# Mutating a nanobody against guanylate kinase

The target was a vertebrate guanylate kinase, the enzyme that phosphorylates GMP to GDP. The site combined a helical surface, bearing both charged and small hydrophobic side chains, with a neighboring region of strands and loops.

Target sequence: MLRRPLAGLAAAALGRAPPDGMSGPRPVVLSGPSGAGKSTLLKRLLQEHSGIFGFSVSHTTRNPRPGEENGKDYYFVTREVMQRDIAAGDFIEHAEFSGNLYGTSKVAVQAVQAMNRICVLDVDLQGVRNIKATDLRPIYISVQPPSLHVLEQRLRQRNTETEESLVKRLAAAQADMESSKEPGLFDVVIINDSLDQAYAELKEALSEEIKKAQRTG

Starting nanobody: QVQLVESGGGSVQAGGSLRLSCAASGSISNIIVMGWYRQAPGKQRELVAAIISDLSTYYADFVKGRFTISRDNAKNTVYLQMNSLKPEDTAVYYCKATESNYRGGDEFYDYWGQGTQVTVSS

Predicted structure:
């Protein structure tokens, strides 16, 4: 079908049966500040819906921090290699920040989609904006704390932050929270005050994609 | 790349006032917080005050009530109004601006001014 599917009549005739990758589950961009509960919500979602999600691990040219692993936290590559791959068109989106490159690989996303799984992109705010300029068309979800005050309380309770580090994290979180209110940036903004309620909202936002992923695998 | 230009330092008698200014220029759209630090001879550099927005300010315990941090968003300038100055406030005061990582969320890069001397005589 040149533009749209009718339905598989032409595809069947040409041997292009409609396992239509464009009709499979849409990717999900999940954004929000550290401490908002993204990881907790996502862990619960993966536990309840085993085998229908996949992650696109981002690339970066920065050095790994203690405890980070290549292929899990990021693919850590040299600037030369990443610049070459960017020029070759291997990235859906990329950005430079503080002298380091970051990006989302086309191959990584395609590999998840080929398995009929919902591809989760855990990107920062600039990543969200950059992906909007592409034809990927994910569902954009922001997870936010109820307020900066609540986030501050959560972070202080961990008792692992210097005052300087806390100020930086709260500043980053405030910038993220302000952007979540930008019209058209996110399809859904989830305020994580109650984990159960936030989880219900997350499931509702993904309900069609979960059905798509379950129908074929 | 961010440049910070500080001004307003100098010498003052105890009980006096000074107003420090820090103008930011360059690629400033990613700056999430600006603040003032100080370093007295033989001491570690320490946070004095920080401002994220007009409603989100932080002060070290030792200066709360005497100093006020503010900003002029149109000029990308942060001020530190320093009242009731004490000899213990004598230090080099540094402006800092922090840029946040747009990916990964927890990486920060700090830009520092050249420092401005504040001397408080008894």
């Amino acid at each position: 079908m040149l533009r749209r599917p009718l339905a598989g009549l032409a595809a069947a005739a040409l041997g292009r049966a409609p396992p239509d990758g464009m009709s499979g589950p849409r990717p999900v961009v999940l954004s929000g500040p550290s401490g908002a509960g993204k990881s907790t919500l996502l862990k619960r979602l993966l536990q309840e819906h085993s085998g229908i999600f996949g992650f696109s691990v981002s690339h970066t040219t920065r050095n790994p921090r203690p405890g980070e692993e290549n292929g899990k936290d990021y693919y850590f590559v040299t600037r030369e290699v990443m610049q070459r791959d960017i020029a070759a068109g291997d990235f859906i989106e990329h950005a430079e920040f503080s002298g380091n490159l970051y990006g989302t690989s086309k191959v990584a996303v395609q590999a998840v989609q080929a398995m009929n799984r919902i591809c989760v992109l855990d990107v920062d705010l600039q990543g969200v904006r950059n992906i909007k300029a592409t034809d990927l068309r994910p569902i954009y979800i922001s997870v936010q704390p109820p307020s900066l005050h609540v986030l501050e309380q959560r972070l202080r309770q961990r008792n692992t932050e210097t005052e300087e580090s806390l100020v930086k994290r709260l500043a980053a979180a405030q910038a993220d929270m302000e952007s979540s209110k930008e019209p058209g940036l996110f399809d859904v903004v989830i305020i994580n005050d109650s984990l159960d309620q936030a989880y219900a909202e997350l499931k509702e936002a993904l309900s069609e994609e979960i059905k798509k992923a379950q129908r074929t695998g | 790349q961010v440049q910070l230009v500080e001004s307003g330092g100098g010498s003052v008698q105890a009980g006096g006032s000074l107003r420090l200014s820090c103008a930011a220029s360059g690629s400033i759209s990613n700056i999430i917080v600006m603040g003032w630090y100080r370093q007295a001879p033989g001491k570690q550099r320490e946070l004095v005050a920080a401002i994220i927005s007009d409603l989100s300010t932080y002060y070290a315990d030792f200066v709360k009530g005497r100093f006020t941090i503010s900003r002029d968003n149109a000029k990308n300038t942060v001020y530190l109004q320093m009242n009731s100055l004490k000899p213990e406030d004598t230090a080099v005061y540094y402006c800092k601006a922090t840029e946040s990582n747009y990916r990964g969320g927890d990486e920060f890069y700090d830009y520092w001014g050249q420092g401005t001397q504040v001397t408080v005589s008894s």

All structures and binding effects described here were predicted, and none was measured. Residues are numbered sequentially along each chain, not by an antibody convention.

In the starting design, the binder's first two variable loops, CDR1 and CDR2, lay against the target helix around Ala171, while CDR3 reached toward target Glu93, Phe97 and Asp124. Each mutant was made from, and compared with, the best design so far, called the parent.

## I52F and D54S

The predicted effect of I52F and D54S was an increase in binding. Binder Ile52 had touched only target Ala171, whereas the larger phenylalanine covered Leu170, Ala171 and Gln174. Binder Asp54 had lacked a steady partner, but serine hydrogen-bonded to target Gln174. Either change could have improved the fit to the helix, and both were carried forward.

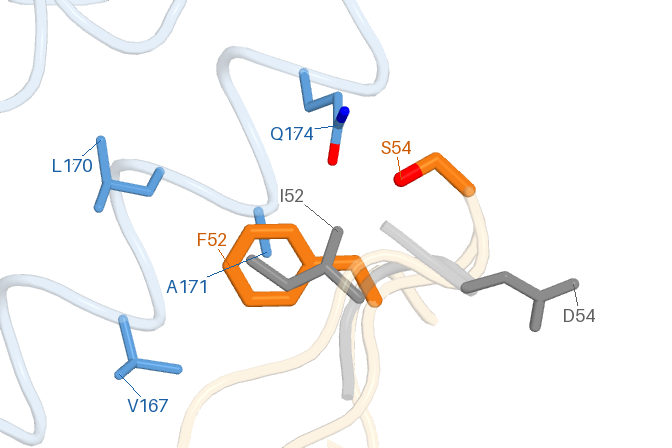
I52F and D54S beside target Leu170, Ala171 and Gln174, with old side chains in gray, new ones in orange and target residues in blue. These views use one predicted model apiece and draw its polar contacts as dashes; the text counts only contacts that most of the models share.

## N30R, S100P and Y102P

The binder was altered by N30R, S100P and Y102P, and its predicted grip tightened greatly. Unlike the unengaged asparagine, Arg30 formed a salt bridge with target Asp124 and rested against Ala95 and Gln126. Binder Pro102 kept the tyrosine's backbone hydrogen bond to target Asp124 and traded contact with Gln126 for the target's Ala95, Phe97 and Tyr102. Binder Pro100, like the serine before it, only grazed the target. The prolines may have stiffened CDR3, although no mutation's share was isolated. This mutant became the parent.

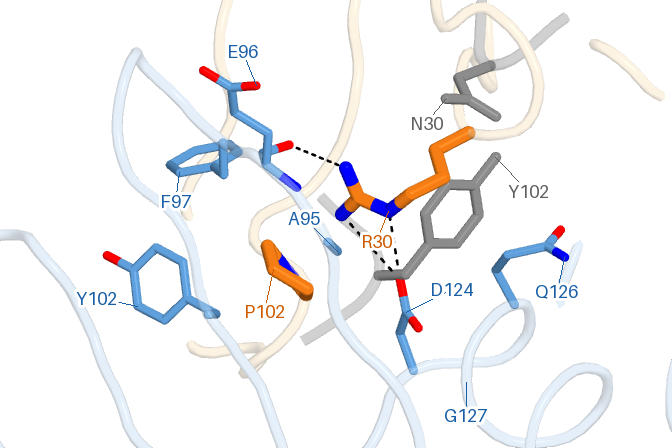
Y102P and N30R with target Ala95, Phe97, Tyr102, Asp124 and Gln126.

## R103Y and F108M

With R103Y and F108M, the complex was predicted to form far less readily. Binder Arg103 had made a salt bridge to target Glu93 and hydrogen bonds to Ser58, Thr104 and the backbones of Gly103 and Asp122. Tyrosine still hydrogen-bonded to Glu93 but could not pair with its charge. Binder Phe108 had covered target Lys168, Arg169 and Ala172, of which methionine retained only Lys168. The parent was kept.

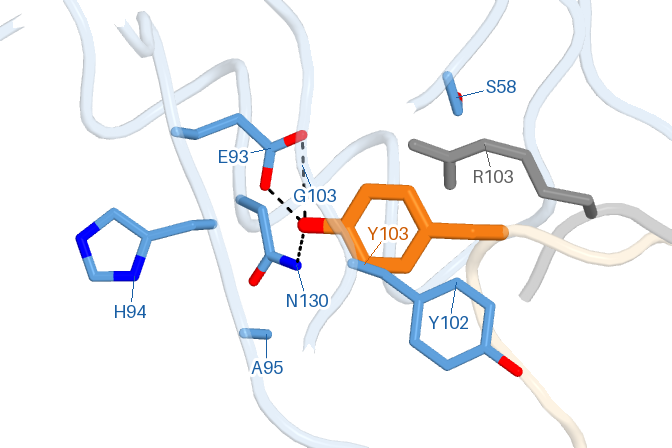
R103Y among target Ser58, Glu93, Tyr102, Gly103 and Asn130.

## R30G and E99R

For R30G and E99R, the computed change in binding was a large decrease. Glycine removed the side chain that had reached target Ala95, Asp124 and Gln126, while binder residue 99 stayed against target Phe97. Losing Arg30 was a plausible cause, though the charge reversal may also have mattered. Neither mutation was retained.

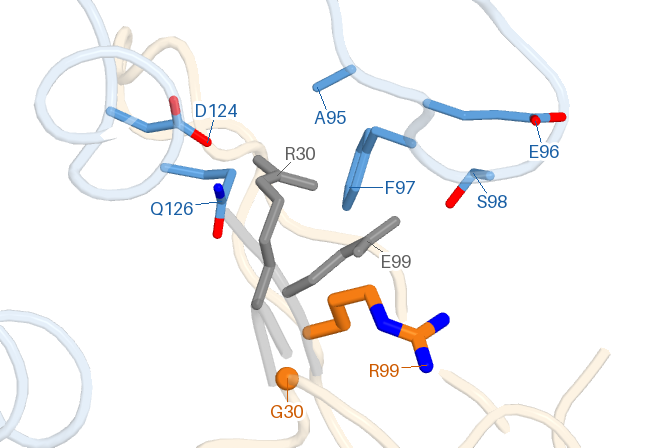
R30G and E99R near target Ala95, Phe97, Asp124 and Gln126.

## S29A and F52W

Introducing S29A and F52W left the binder's predicted grip about as it was. Binder Ser29 had had little contact to lose. Trp52 kept target Val167 and Ala171, gave up Leu170 and hydrogen-bonded to Gln174. Binder Ser53 also gained a bond to Gln174, while Ser54 lost its own. The exchanges apparently balanced, and the parent stood.

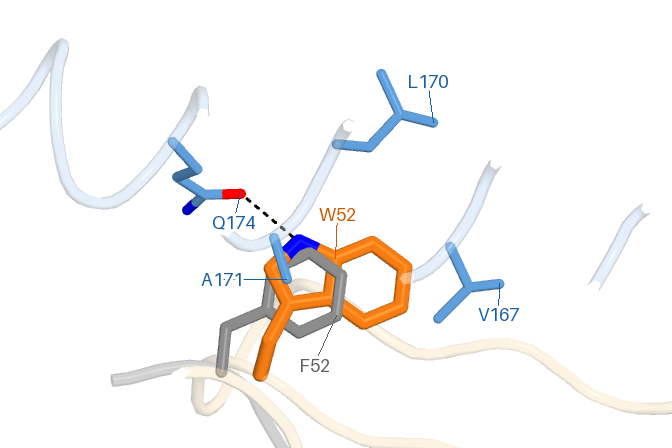
F52W against target Val167, Leu170, Ala171 and Gln174.

## T98N and D110Y

When the binder underwent T98N and D110Y, its complex was expected to form far less readily. Both original residues had engaged target Lys168, Thr98 through packing and Asp110 through a salt bridge that tyrosine cannot make. The mutant could not be placed reliably on the target, so disruption around the lysine was only a possible explanation. It was set aside.

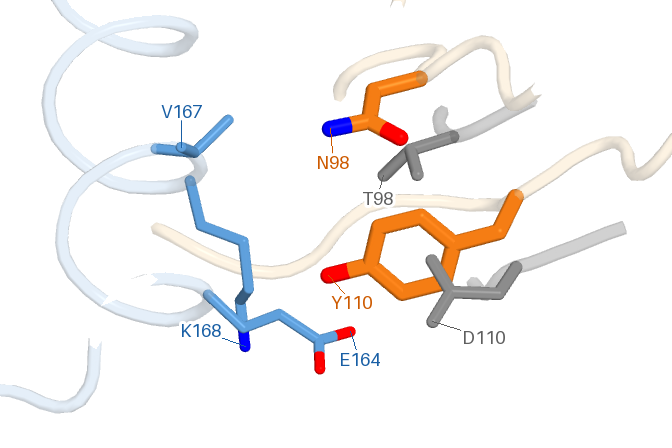
D110Y and T98N near target Glu164, Val167 and Lys168.

## Y58R and D110N

The predicted result of Y58R and D110N was a large drop in binding. Binder Tyr58 had lain against target Glu163 and Val167. Arginine instead paired with target Glu152, close to the like charge of Arg156. Neutral Asn110 removed the binder's charge clash with target Glu164 but also its salt bridge to Lys168. The new ion pair seemingly could not offset these losses, and the parent remained.

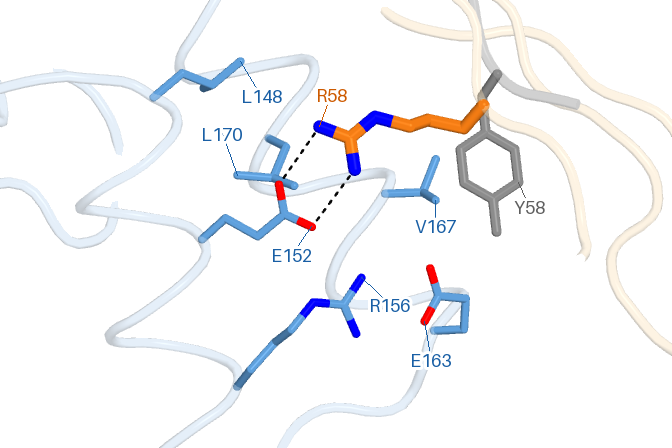
Y58R with target Glu152, Arg156, Glu163 and Val167.

## R30G, A50S and S56N

The binder was changed by R30G, A50S and S56N, which greatly loosened its modelled grip. Gly30 again forfeited the salt bridge to target Asp124, and Asn56 lost the serine's hydrogen bond to target Gln174. Binder residue 50 only brushed target Val167 in either form. This repeated loss with R30G suggested, without proving, that Arg30 mattered. The mutations were dropped.

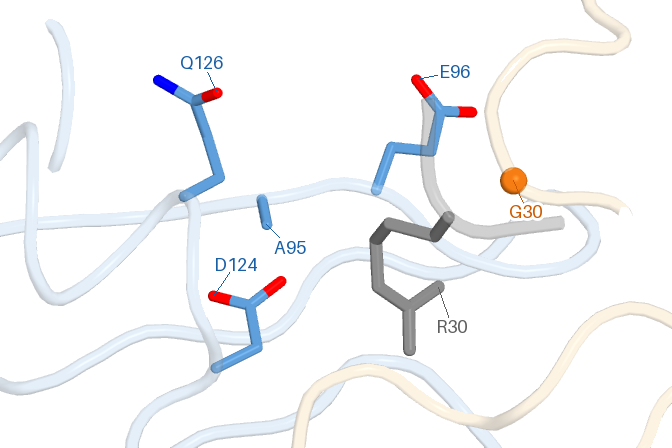
R30G beside target Ala95, Glu96, Asp124 and Gln126.

## F52L and Y58Q

With F52L and Y58Q, the complex was predicted to assemble much less readily. In the parent, Phe52 spanned target Val167, Leu170 and Ala171, whereas leucine reached Ala171 and Gln174. Binder Gln58 kept only a trace of the tyrosine's contact with target Val167 and none with Glu163. Removing both rings probably left the helix poorly covered, and the parent was retained.

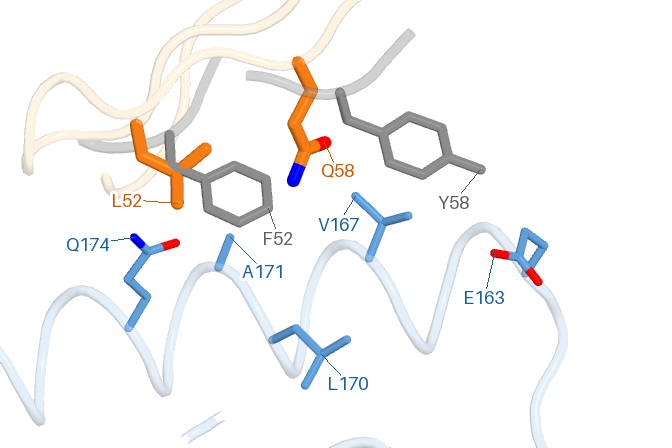
F52L and Y58Q along target Glu163, Val167, Leu170 and Ala171.

## P102N and R103V

For P102N and R103V, the predicted change was a steep fall in binding. Binder Asn102 lost the proline's close packing and its backbone hydrogen bond to target Asp124. Val103 touched the target's Tyr102 and Val123, but a short, nonpolar side chain could not reproduce arginine's salt bridge and hydrogen bonds. Neither mutation was carried forward.

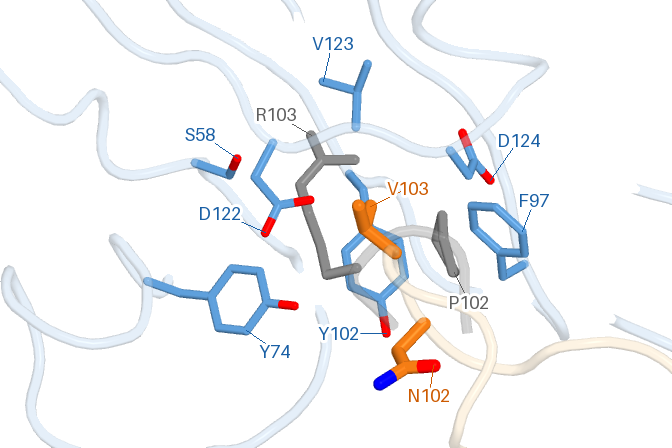
R103V and P102N among target Phe97, Tyr102, Val123 and Asp124.

## N101S, R103W and F108G

The binder received N101S, R103W and F108G, and its predicted hold loosened greatly. In the parent's CDR3, Asn101 rested on target Phe97, Arg103 paired with target Glu93, and Phe108 covered target Lys168, Arg169 and Ala172. Tryptophan lacks the charge for that salt bridge, and glycine has no side chain to replace the ring. No trustworthy arrangement of the complex emerged, so these explanations remained tentative. The parent went forward unchanged.

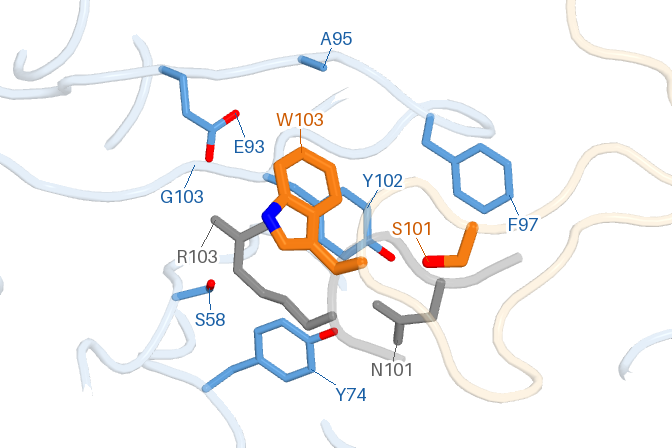
R103W and N101S near target Ser58, Glu93, Phe97 and Tyr102.

## S56N and N101I

After S56N and N101I, the complex was expected to form less readily. Ile101 rested on target Phe97 just as asparagine had. However, binder positions 56 and 54 both lost their hydrogen bonds to target Gln174, and Arg30 lost its salt bridge to target Asp124. These polar losses may have accounted for the decline. The parent was kept.

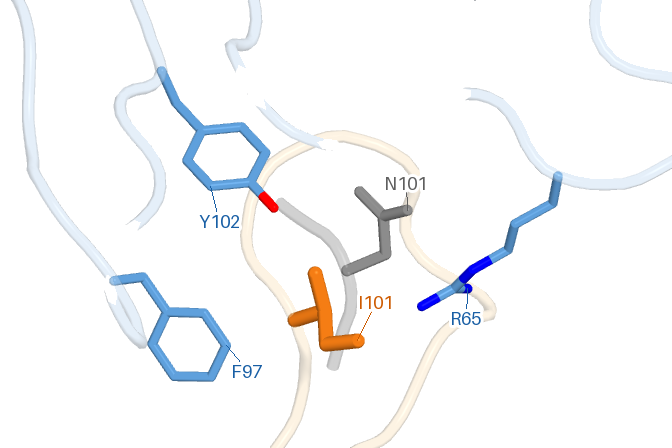
N101I near target Arg65, Phe97 and Tyr102.

## S54Y, P102N and E107Y

The computed effect of S54Y, P102N and E107Y was a decrease in binding. Binder Tyr54 exchanged a hydrogen bond to target Gln174 for packing along Gln174, Ala175 and Glu178. Asn102 again lost the backbone bond to target Asp124, and Tyr107 merely leaned on target Arg65, where glutamate had formed a salt bridge. Added bulk apparently did not repay these losses, and the mutant was not adopted.

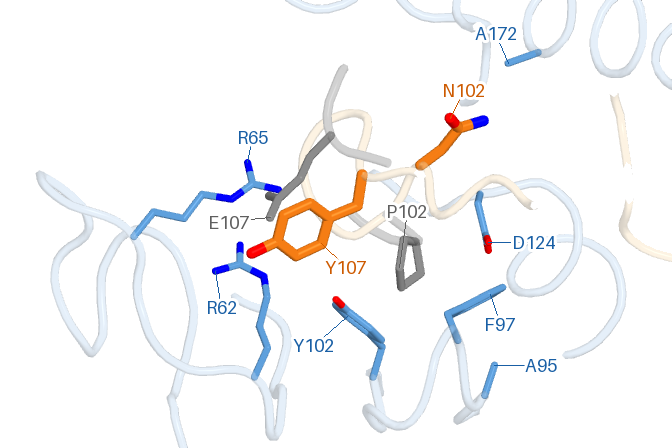
P102N and E107Y with target Arg65, Phe97, Tyr102 and Asp124.

## S29R, S54N and D110L

Altering the binder by S29R, S54N and D110L greatly weakened its predicted grip. In the parent, Ser29 was peripheral, Ser54 bonded to target Gln174 and Asp110 paired with target Lys168. Leucine could not preserve that ion pair, but without a dependable model of the complex, the contacts could not establish the cause. The parent stood.

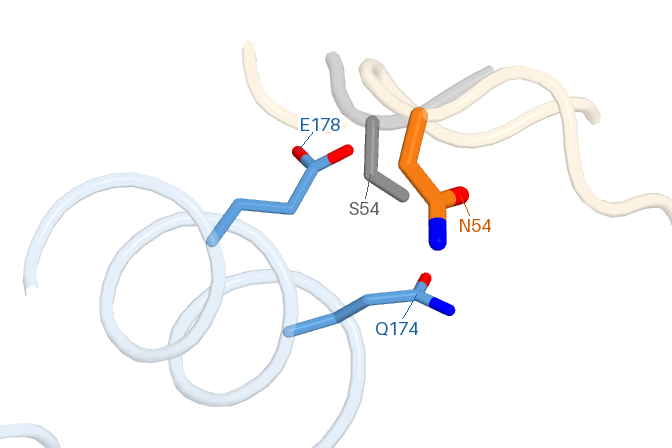
S54N beside target Gln174 and Glu178.

## F52M and N101F

With F52M and N101F, the complex was predicted to form far less readily. Met52 kept target Leu170 and Ala171 but lost Val167. Binder Phe101 left the asparagine's partner, Phe97, for the target's Arg62, Arg65 and Tyr102. Binder Arg30 and Glu99 also lost packing, suggesting that the loops had shifted. Both mutations were discarded.

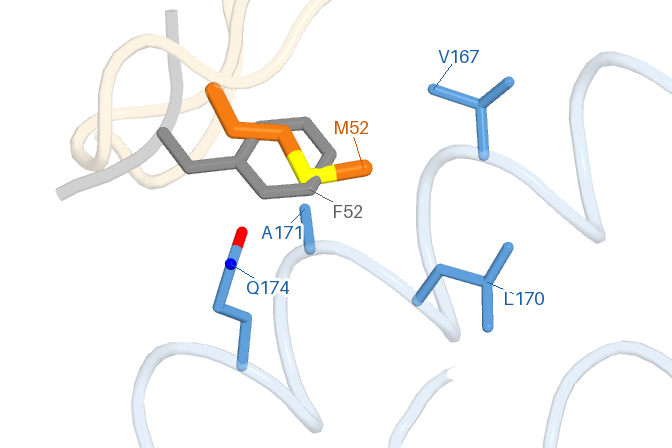
F52M against target Val167, Leu170, Ala171 and Gln174.

## R30N, F52I and S53I

For R30N, F52I and S53I, the modelled change in binding was a large decrease. The first two mutations restored starting residues: Asn30 had no steady partner, and Ile52 touched only target Ala171. Binder Ile53 made no lasting contact where serine had skimmed target Ala175, and binder Arg103 lost hydrogen bonds to target Gly103 and Thr104. The result was consistent with a contribution from Arg30, Phe52 or both, and the parent was retained.

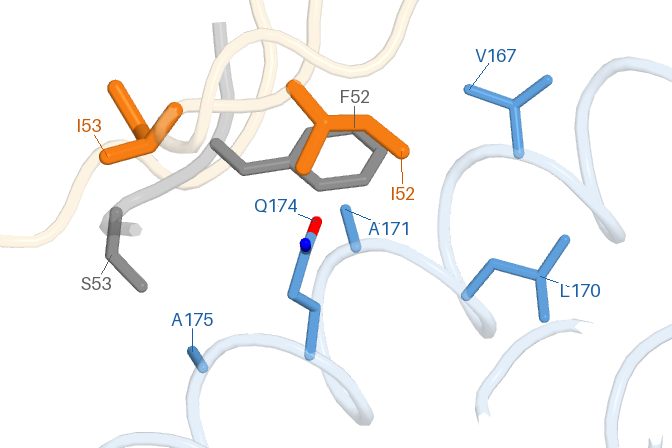
F52I and S53I near target Val167, Leu170, Ala171 and Ala175.

## The final design

The best design was the second mutant, which carried N30R, I52F, D54S, S100P and Y102P. It was predicted to bind far better than the starting nanobody, and its interface was modelled with confidence.

Final sequence: QVQLVESGGGSVQAGGSLRLSCAASGSISRIIVMGWYRQAPGKQRELVAAIFSSLSTYYADFVKGRFTISRDNAKNTVYLQMNSLKPEDTAVYYCKATEPNPRGGDEFYDYWGQGTQVTVSS

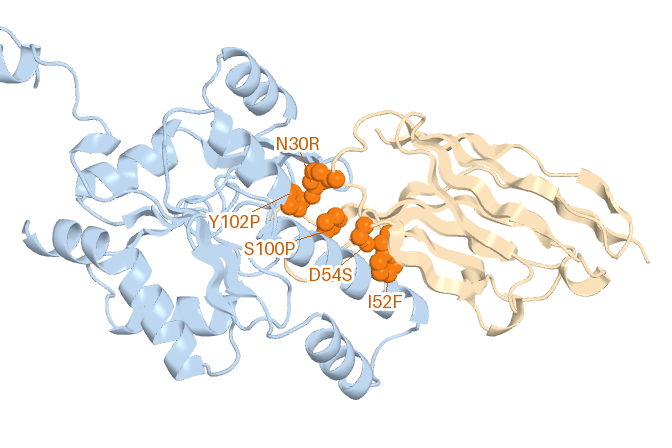
The whole final complex, with the target in pale blue, the binder in pale orange and side chains that differ from the start as orange spheres.

## What this target wanted from a binder

Along the target helix, the predictions favored aromatic rings at binder positions 52 and 58, covering the surface from Glu163 to Ala171. Phenylalanine and tryptophan appeared comparable at 52, whereas mutants with leucine, methionine or isoleucine fared much worse. Small serines at binder positions 54 and 56 suited target Gln174.

Among the strands and loops, the predictions favored binder Arg30 reaching target Asp124, Pro102 fitting against target Phe97 and Tyr102, and Arg103 pairing with target Glu93 amid a network of hydrogen bonds. The binder's acidic Asp106, Glu107 and Asp110 matched target Arg169, Arg65 and Lys168, respectively, with binder Phe108 packed against Lys168 and Arg169.

Because mutations always came in groups, these preferences remained inferences. Taken together, the predictions argued against removing either binder arginine, neutralizing Asp110, stripping the aromatic cover from the helix, or trading hydrogen bonds and salt bridges for bulk alone.